Designing a minibinder against Streptomyces SsgA

The site on the Streptomyces sporulation protein SsgA posed a mixed chemical problem. Its strands presented aliphatic and aromatic side chains, bordered by acidic residues and threonines. A binder covering such a surface has to shield nonpolar groups from water without leaving polar groups short of hydrogen-bond partners. All structures and binding changes described here were predicted by computation, and none was observed experimentally.

Target sequence: MAYHLDKSLDMELVLAPDEHVTVPASLRYGSDDPYAVTFAFHTGTEAPVTWTFARDLLADGVLRPTGDGDIRLWPSGAGHGMVLNLALSSPAGRARLAAPLRVVTDWLTHTYHLVPAGRETDDLDVEAELCRLLHGAG

Starting 63-residue minibinder: NRRRRRRLSAKTVSREVNGKKVVDVFVRDENTGKSQRFEFEMEDDEDLLFLIVRALESFLASQ

Backbone model:
């Protein structure tokens, strides 16, 4: 049995210090993939653009600059204006986004209430054991 | 006490031409009403975010 925690929010696509464009987004987590989180960006009528990465990378990124290569995360600002910055890159391009830090942190905390750190393998072990039973001893 | 000085918006519309996905990005400066359309060829939806950034940057460079 899998449980999901999804949260809708507005993120800001940052082009310059004073030039931001709002992008509707979703934070997605499922207990069936407990090590990963997904940011989904809703850019029009098409399926959303998704970026999936380690939950513990996000957990570090809300506290301090972290990441390397394709995904970098860091908090910035003060008080109620604090944001989580995401710098995404690939050979096709780069993007920088900002999300309200409190919203991301609150949602992330709920993912850890659902599947605590260090308990991720319990769900995976159950699924693997059920799969072995259904396919028989081979 | 707002620090934002310019409001930009973007919309995307996908269409298919000769079996290839073509994406129009419509950029608008909401303060001035100036707008521009950018046309891109793309292979999948994960590139839309970068296309939007590219269109927005090109729009700003043309001001």
């Amino acid at each position: 049995m899998a449980y999901h925690l999804d949260k809708s929010l507005d993120m800001e696509l940052v082009l310059a210090p004073d030039e931001h464009v709002t992008v509707p987004a979703s934070l997605r987590y499922g207990s069936d993939d407990p090590y990963a989180v997904t940011f989904a960006f809703h850019t029009g009528t098409e399926a959303p653009v998704t970026w999936t990465f380690a939950r513990d990378l996000l957990a570090d990124g809300v506290l301090r600059p972290t990441g390397d290569g394709d995904i970098r995360l860091w908090p910035s600002g003060a008080g109620h204006g604090m944001v989580l910055n995401l710098a995404l890159s690939s050979p096709a391009g780069r993007a920088r986004l900002a999300a309200p830090l409190r919203v991301v942190t609150d949602w992330l905390t709920h993912t850890y209430h659902l599947v605590p750190a260090g308990r991720e393998t319990d769900d995976l072990d159950v699924e693997a054991e059920l799969c072995r039973l259904l396919h028989g001893a081979g | 006490n707002r620090r934002r000085r310019r409001r930009l918006s973007a919309k995307t519309v996908s269409r298919e031409v000769n079996g290839k996905k073509v994406v129009d990005v419509f950029v608008r400066d909401e303060n001035t009403g100036k707008s521009q359309r950018f046309e891109f060829e793309m292979e999948d939806d994960e590139d839309l975010l970068f296309l939007i950034v590219r269109a927005l940057e090109s729009f700003l460079a043309s001001q």

The binder's helix initially laid L48, L49, F50, I52, V53, L56 and L60 against the target, while its R54 hydrogen-bonded to the backbone of target A92. On the binder's first strand, R6 formed a salt bridge with target E19, and T12 and S14 hydrogen-bonded to target E46. Each design was made from, and compared with, the best one so far, called the working design. All mutations were in the binder, and target residues are always identified as such.

(1) R5K+L48N+L60F was predicted to destabilize the complex. Loop residue R5 had made no steady contact, whereas on the helix L48 had rested against target V49 and L60 against target E19. The mutant could not be placed reliably on the target. A polar amide beside valine, or a bulky ring at position 60, may have fitted poorly, but the effects could not be separated.

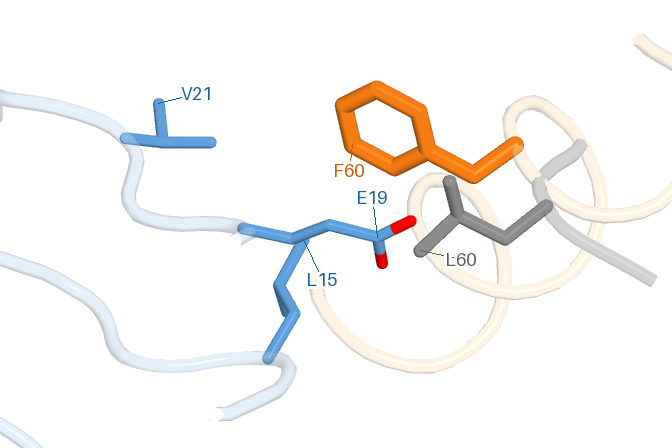
L60F beside target L15, E19 and V21, with the old side chain in gray, the new one in orange and target residues in blue. The close-ups each come from a single predicted structure, whose polar contacts are dashed; the discussion ignores those that don't recur across predictions.

(2) R3H+D45N+F50I left predicted stability essentially unchanged and was not adopted. Loop position 3 stayed free of steady contacts, and helix position 45 still grazed target V49. I50 kept the packing against target S89, A92, G93 and R94 but lost target W51, S90 and A95. D47 gained a hydrogen bond to target S90, while S14 lost its bonds to target E46. A smaller hydrophobic residue thus appeared tolerable at position 50, at least in this combination.

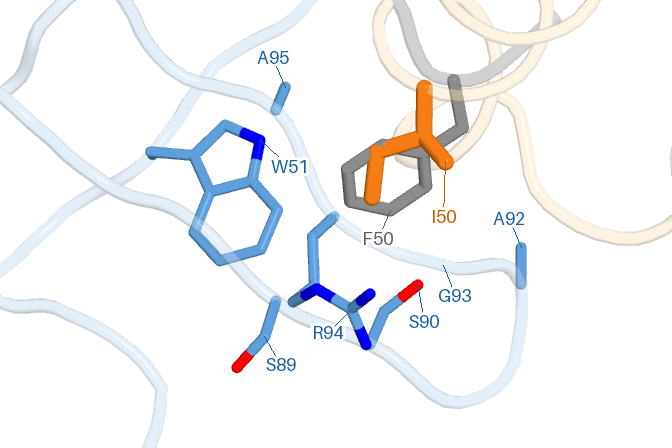
F50I with target W51, S89, S90 and A92 to A95.

(3) D47F+L49Y+L60F was predicted to destabilize the complex severely. These helix positions had respectively brushed target A92, packed against target F41 and A95, and leaned on target E19. No dependable binding geometry emerged afterwards. Burying a tyrosine hydroxyl in the nonpolar surroundings of L49 could have been costly, although either new phenylalanine might also have contributed.

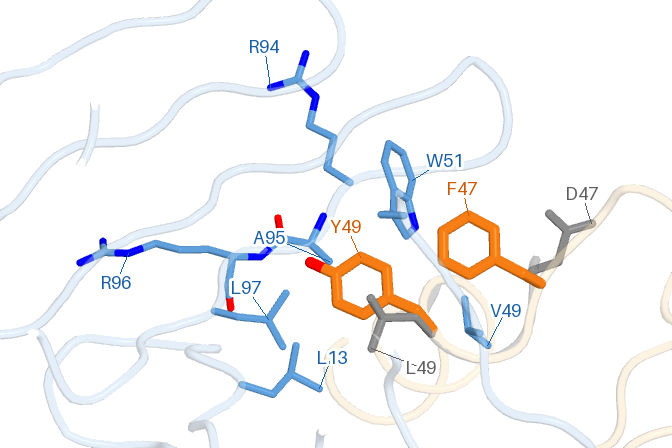
L49Y and D47F, overlaid on the earlier pose, near target L13, V49, W51 and R94 to L97.

(4) F50R strongly destabilized the modelled complex. The phenylalanine had reached from the helix to target W51, S89, S90 and A92 to A95, and with arginine the binder's position became uncertain. A ring can lie closely over small residues and exposed backbone, whereas a charged group would probably have paid heavily for shedding water there, particularly near target R94.

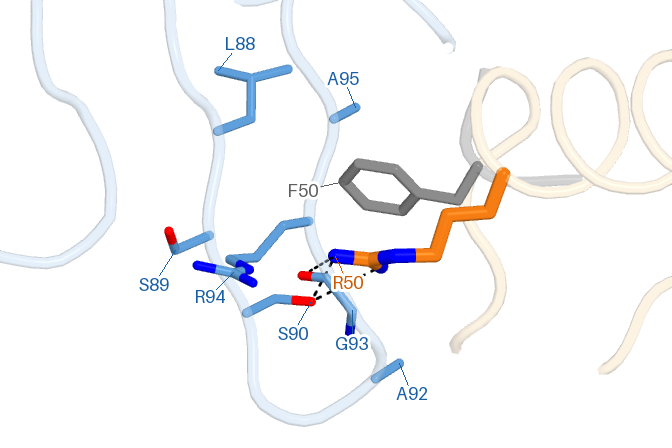
F50R among target L88 to S90 and A92 to A95.

(5) R54D was predicted to stabilize the complex and entered the working design. The arginine on the helix had hydrogen-bonded to the backbone of target A92, while the aspartate made no steady target contact. The contacts therefore did not explain the gain. Reversing the charge may have improved longer-range electrostatics, and the lost hydrogen bond was apparently dispensable.

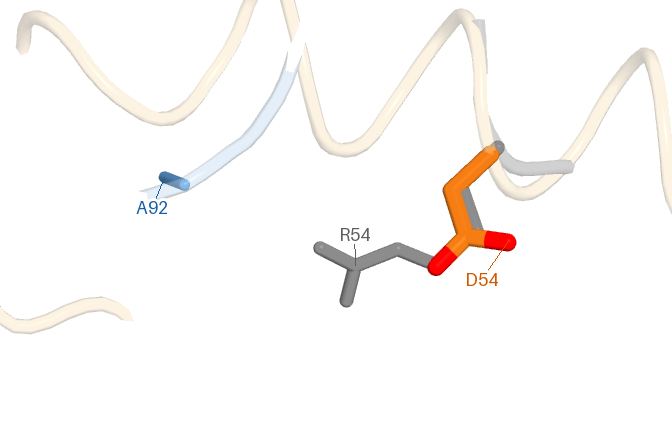
R54D and target A92.

(6) R5V had no appreciable effect on predicted stability and was not kept. The loop arginine had only skimmed target D18, and valine made no lasting contact, although neighbouring R7 gained a salt bridge to target E19. Position 5 seemed to contribute little to the interface.

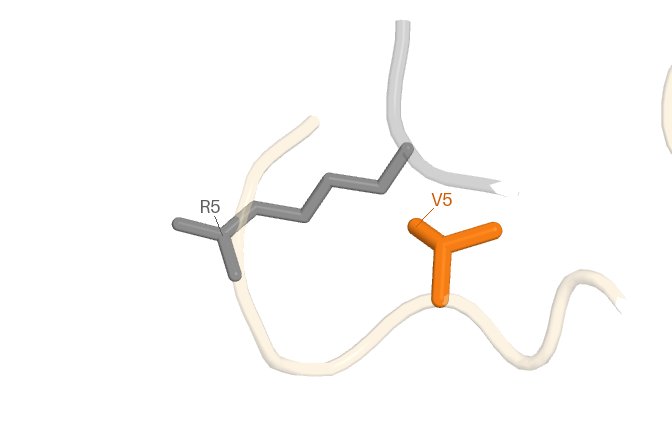
R5V, with the earlier binder overlaid on the new pose and no target residue near enough to draw.

(7) For L8K+L48V+L56E, the prediction was a large destabilization. Strand residue L8 had lightly touched target L15, E19 and V21. On the helix, L48 had packed against target E46 and V49, and L56 against target L15 and V21. The new contacts could not be assigned with confidence. Placing two charged groups by the same nonpolar patch was a plausible cause, though valine, a poorer helix former than leucine, may have added to the cost.

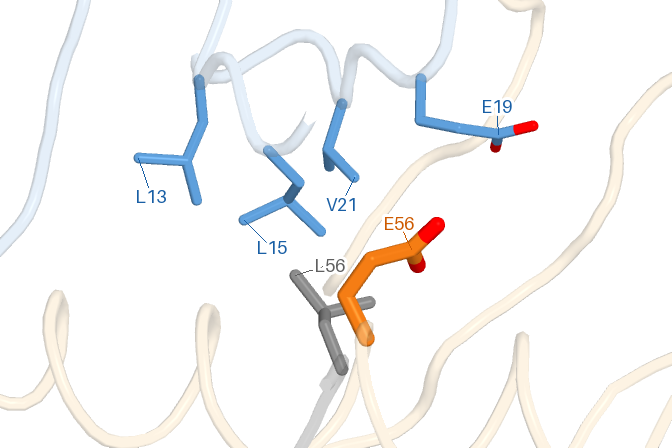
L56E with target L13, L15, E19 and V21.

(8) R6D+V13Y+I52N made the predicted complex much less stable. On the first strand, R6 and V13 had made glancing contacts with target E19 and E46, respectively, while I52 on the helix had packed against target T43. The mutant had no well-defined placement. Aspartate may have been repelled by target E19, and asparagine may have spoiled the packing at position 52, but neither was tested alone.

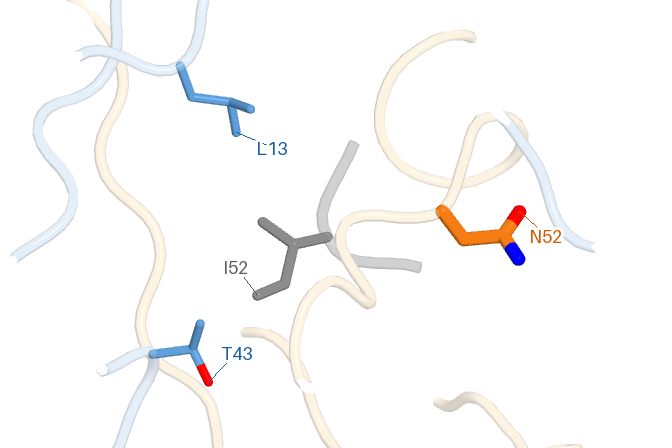
I52N, overlaid on the earlier pose, beside target L13 and T43.

(9) L48F was predicted to destabilize the complex. Leucine had packed against target E46 and V49, whereas phenylalanine lay against target T45 and V49, and T12 lost its hydrogen bond to target E46. The rigid ring may have crowded this target loop enough to disturb a polar contact made by another part of the binder.

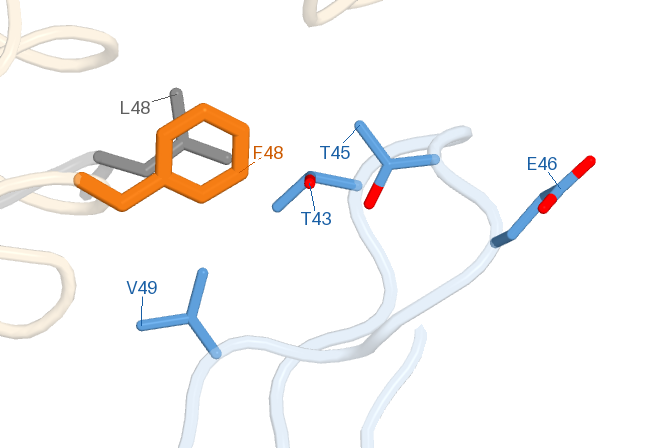
L48F near target T43, T45, E46 and V49.

(10) A10V+T12S+F50K brought a steep fall in computed stability. On the strand, A10 had grazed target T43, and T12 had hydrogen-bonded to that residue's backbone and to target E46. F50 had covered the patch around target G93. No reliable arrangement was found for the mutant. Lysine at position 50 was the likeliest cause, by analogy with F50R, although the strand mutations could not be excluded.

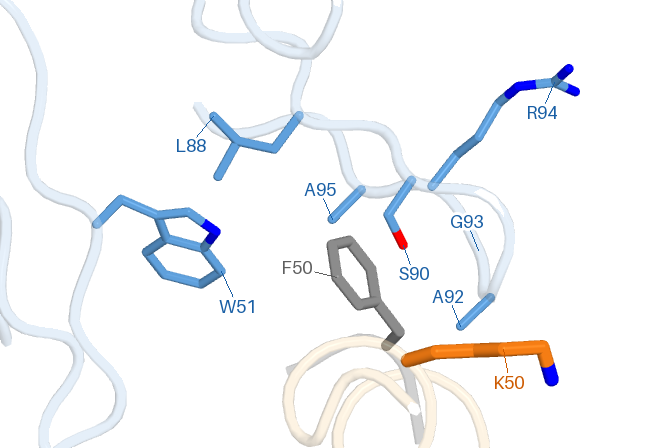
F50K with target W51, L88, S90 and A92 to A95.

(11) R6V lowered the predicted stability of the complex. Both side chains made only marginal contact from the first strand to target E19, but the hydrogen bond from T12 to target E46 disappeared. Arginine may have offered a general attraction to the acidic target D18 and E19. The local contacts did not explain the more distant loss.

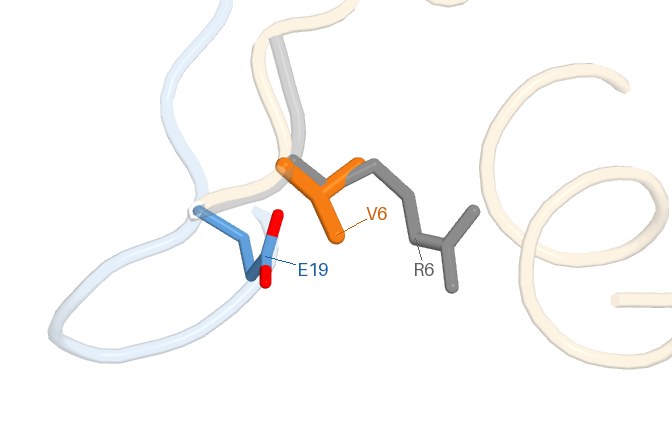
R6V next to target E19.

(12) V53D was predicted to destabilize the complex greatly. Valine had packed from the helix against target L13 and A95, and the aspartate variant could not be positioned with any certainty. Neither target side chain can hydrogen-bond to a carboxylate, so burying the charge probably carried an uncompensated cost.

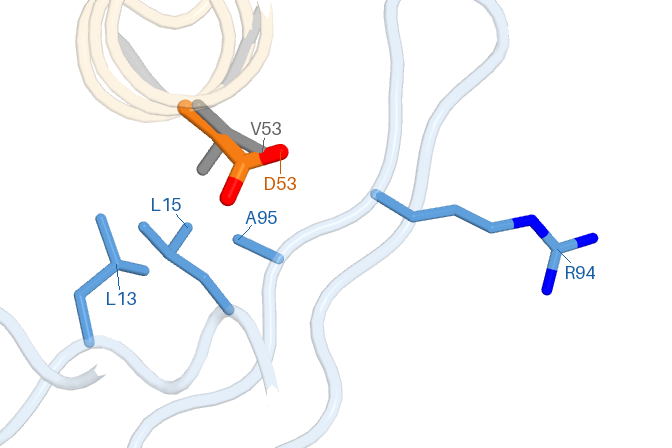
V53D among target L13, L15, R94 and A95.

(13) With T12Y+V13H+F50W, the modelled complex was far less stable. The mutations replaced the threonine that had bonded to target T43 and E46, a valine at the fringe of target E46, and the phenylalanine over the patch around target G93. The resulting interface was too uncertain to interpret. Tyrosine and tryptophan may each have been too large for their sites, but their shares of the loss remained unknown.

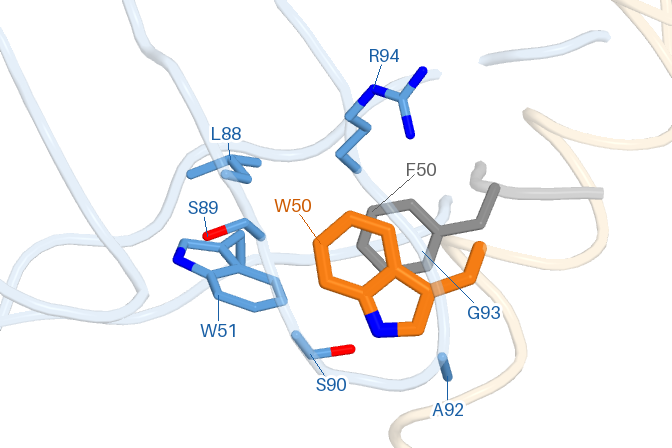
F50W with target W51, L88 to S90 and A92 to R94.

(14) V13E+M42A+L56A was predicted to stabilize the complex substantially, and all three mutations joined the working design. Where V13 had scarcely reached target E46, E13 made a backbone hydrogen bond to it. Position 42, on the third strand, had no steady target contact before or after. A56 only brushed target L15 and V21, against which leucine had packed. New backbone-to-backbone hydrogen bonds linked R6 to target D18 and H20, and L8 to target H20, while packing was lost between D47 and target A92, L49 and target A95, and F50 and target W51. A smaller residue at position 56 may have let the first strand settle against the target's strand, but no single mutation could be credited.

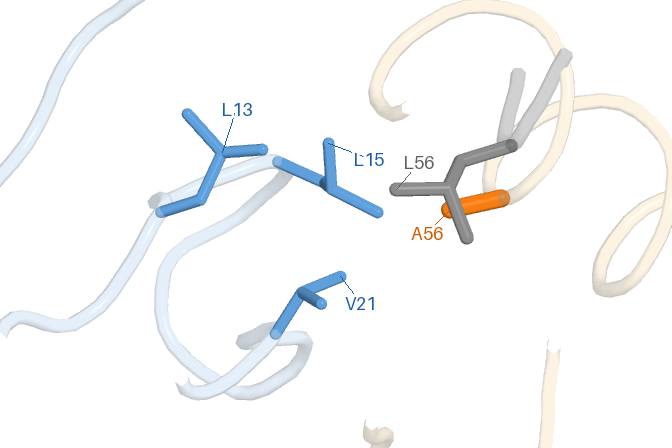
L56A beside target L13, L15 and V21.

(15) D47E+L48R+L60A was predicted to be roughly neutral and was not carried forward. On the helix, E47 packed against target A92, which D47 had only grazed, while A60 gave up most of the contact with target E19. R48 preserved leucine's packing against target E46 and V49, adding a salt bridge to target E46 and hydrogen bonds to target T43 and the backbone of target A47. Elsewhere, R6 gained a salt bridge to target E19, and F50 and E57 gained packing against target W51 and L15, respectively. S14 lost its packing with target E46, as did L49 with target V49. Lost packing and the cost of desolvating charges may have offset the added bonds.

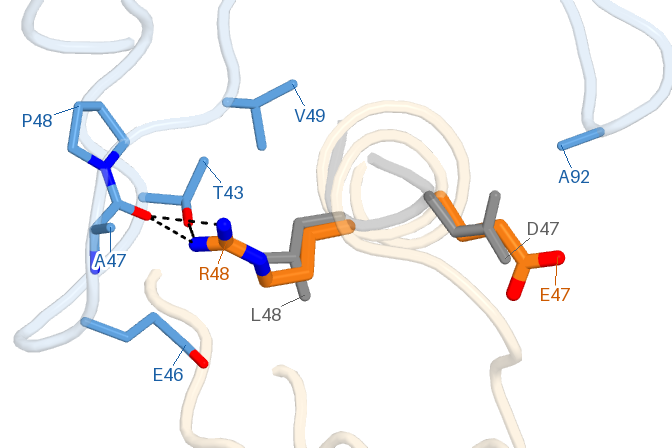
L48R and D47E with target T43, E46 to V49 and A92.

(16) T12V destabilized the predicted complex. Valine retained the backbone pairing with target T43 and packed against target T43 and T45, but lacked threonine's side-chain hydrogen bonds to target T43 and E46. S14 also lost its hold on target E46. New packing of D47 against target A92 and V53 against target A95 did not compensate. Because valine and threonine are similar in shape, the result pointed to the hydroxyl as the important group.

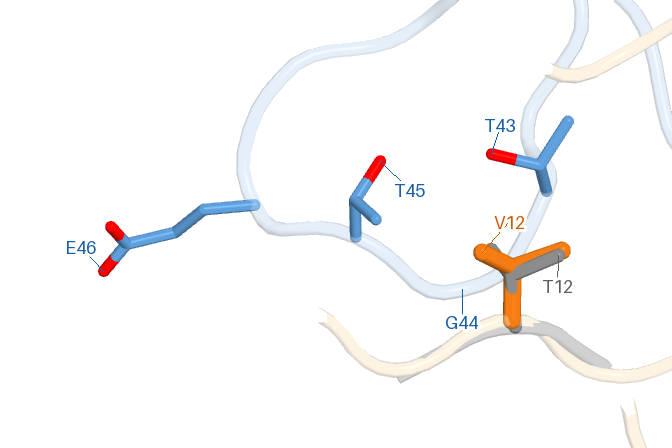
T12V alongside target T43 to E46.

(17) V23A was predicted to make the complex less stable. Valine on the second strand had just reached target E46, and alanine made no steady contact. Both T12 and S14 lost their hydrogen bonds to that glutamate, although L49 and V53 gained packing against target A95, and F50 against target W51. V23 may therefore have supported the polar network despite its slight direct contact.

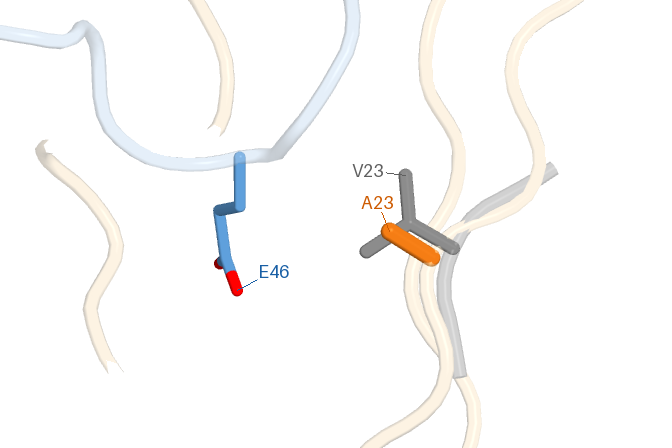
V23A and target E46.

The best design overall was design 14, which carried V13E+M42A+R54D+L56A relative to the start. Its interface was modelled with confidence, and its complex was predicted to be far more stable than the original.

Final sequence: NRRRRRRLSAKTESREVNGKKVVDVFVRDENTGKSQRFEFEAEDDEDLLFLIVDAAESFLASQ

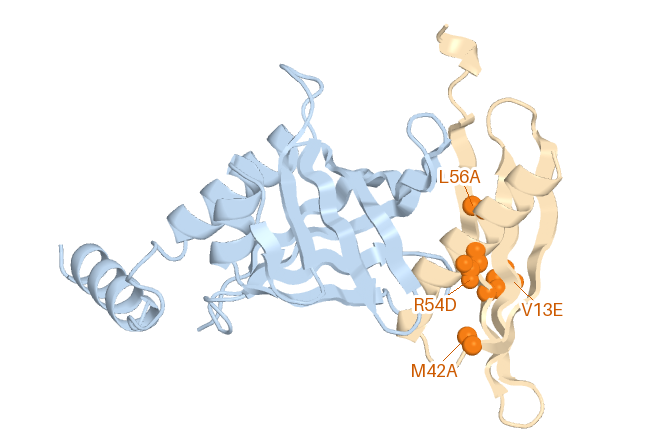
The whole final complex, with the target in pale blue, the binder in pale orange and side chains that differ from the start as orange spheres.

Taken together, the predictions favored a binder with a nonpolar helix face: L48 and L49 around target V49 and F41, I52 and V53 over target T43, L13 and L15, and F50 across target S90 and A92 to A95. Introducing charge through F50R or V53D was enough to cause a large predicted loss. Position 50 accepted phenylalanine or, in one combination, isoleucine, while the design containing tryptophan fared badly. Position 48 accommodated leucine or, with other mutations, flexible arginine, but phenylalanine was disfavored. Bulk seemed unnecessary at positions 56 and 60, where alanine appeared in an improved and a neutral design, respectively, and aspartate was preferred to arginine at position 54.

At the polar border, the predictions favored backbone pairing of R6 and L8 with target D18, H20 and T22, arginine over valine at position 6, and the hydroxyl of T12 bonded to target T43 and E46, with S14 and V23 nearby. Every confidently placed design that lost the bond between T12 and target E46 was predicted to be less stable, even when it gained packing elsewhere, so the predictions argued against mutations that disturb this bond directly or from a distance.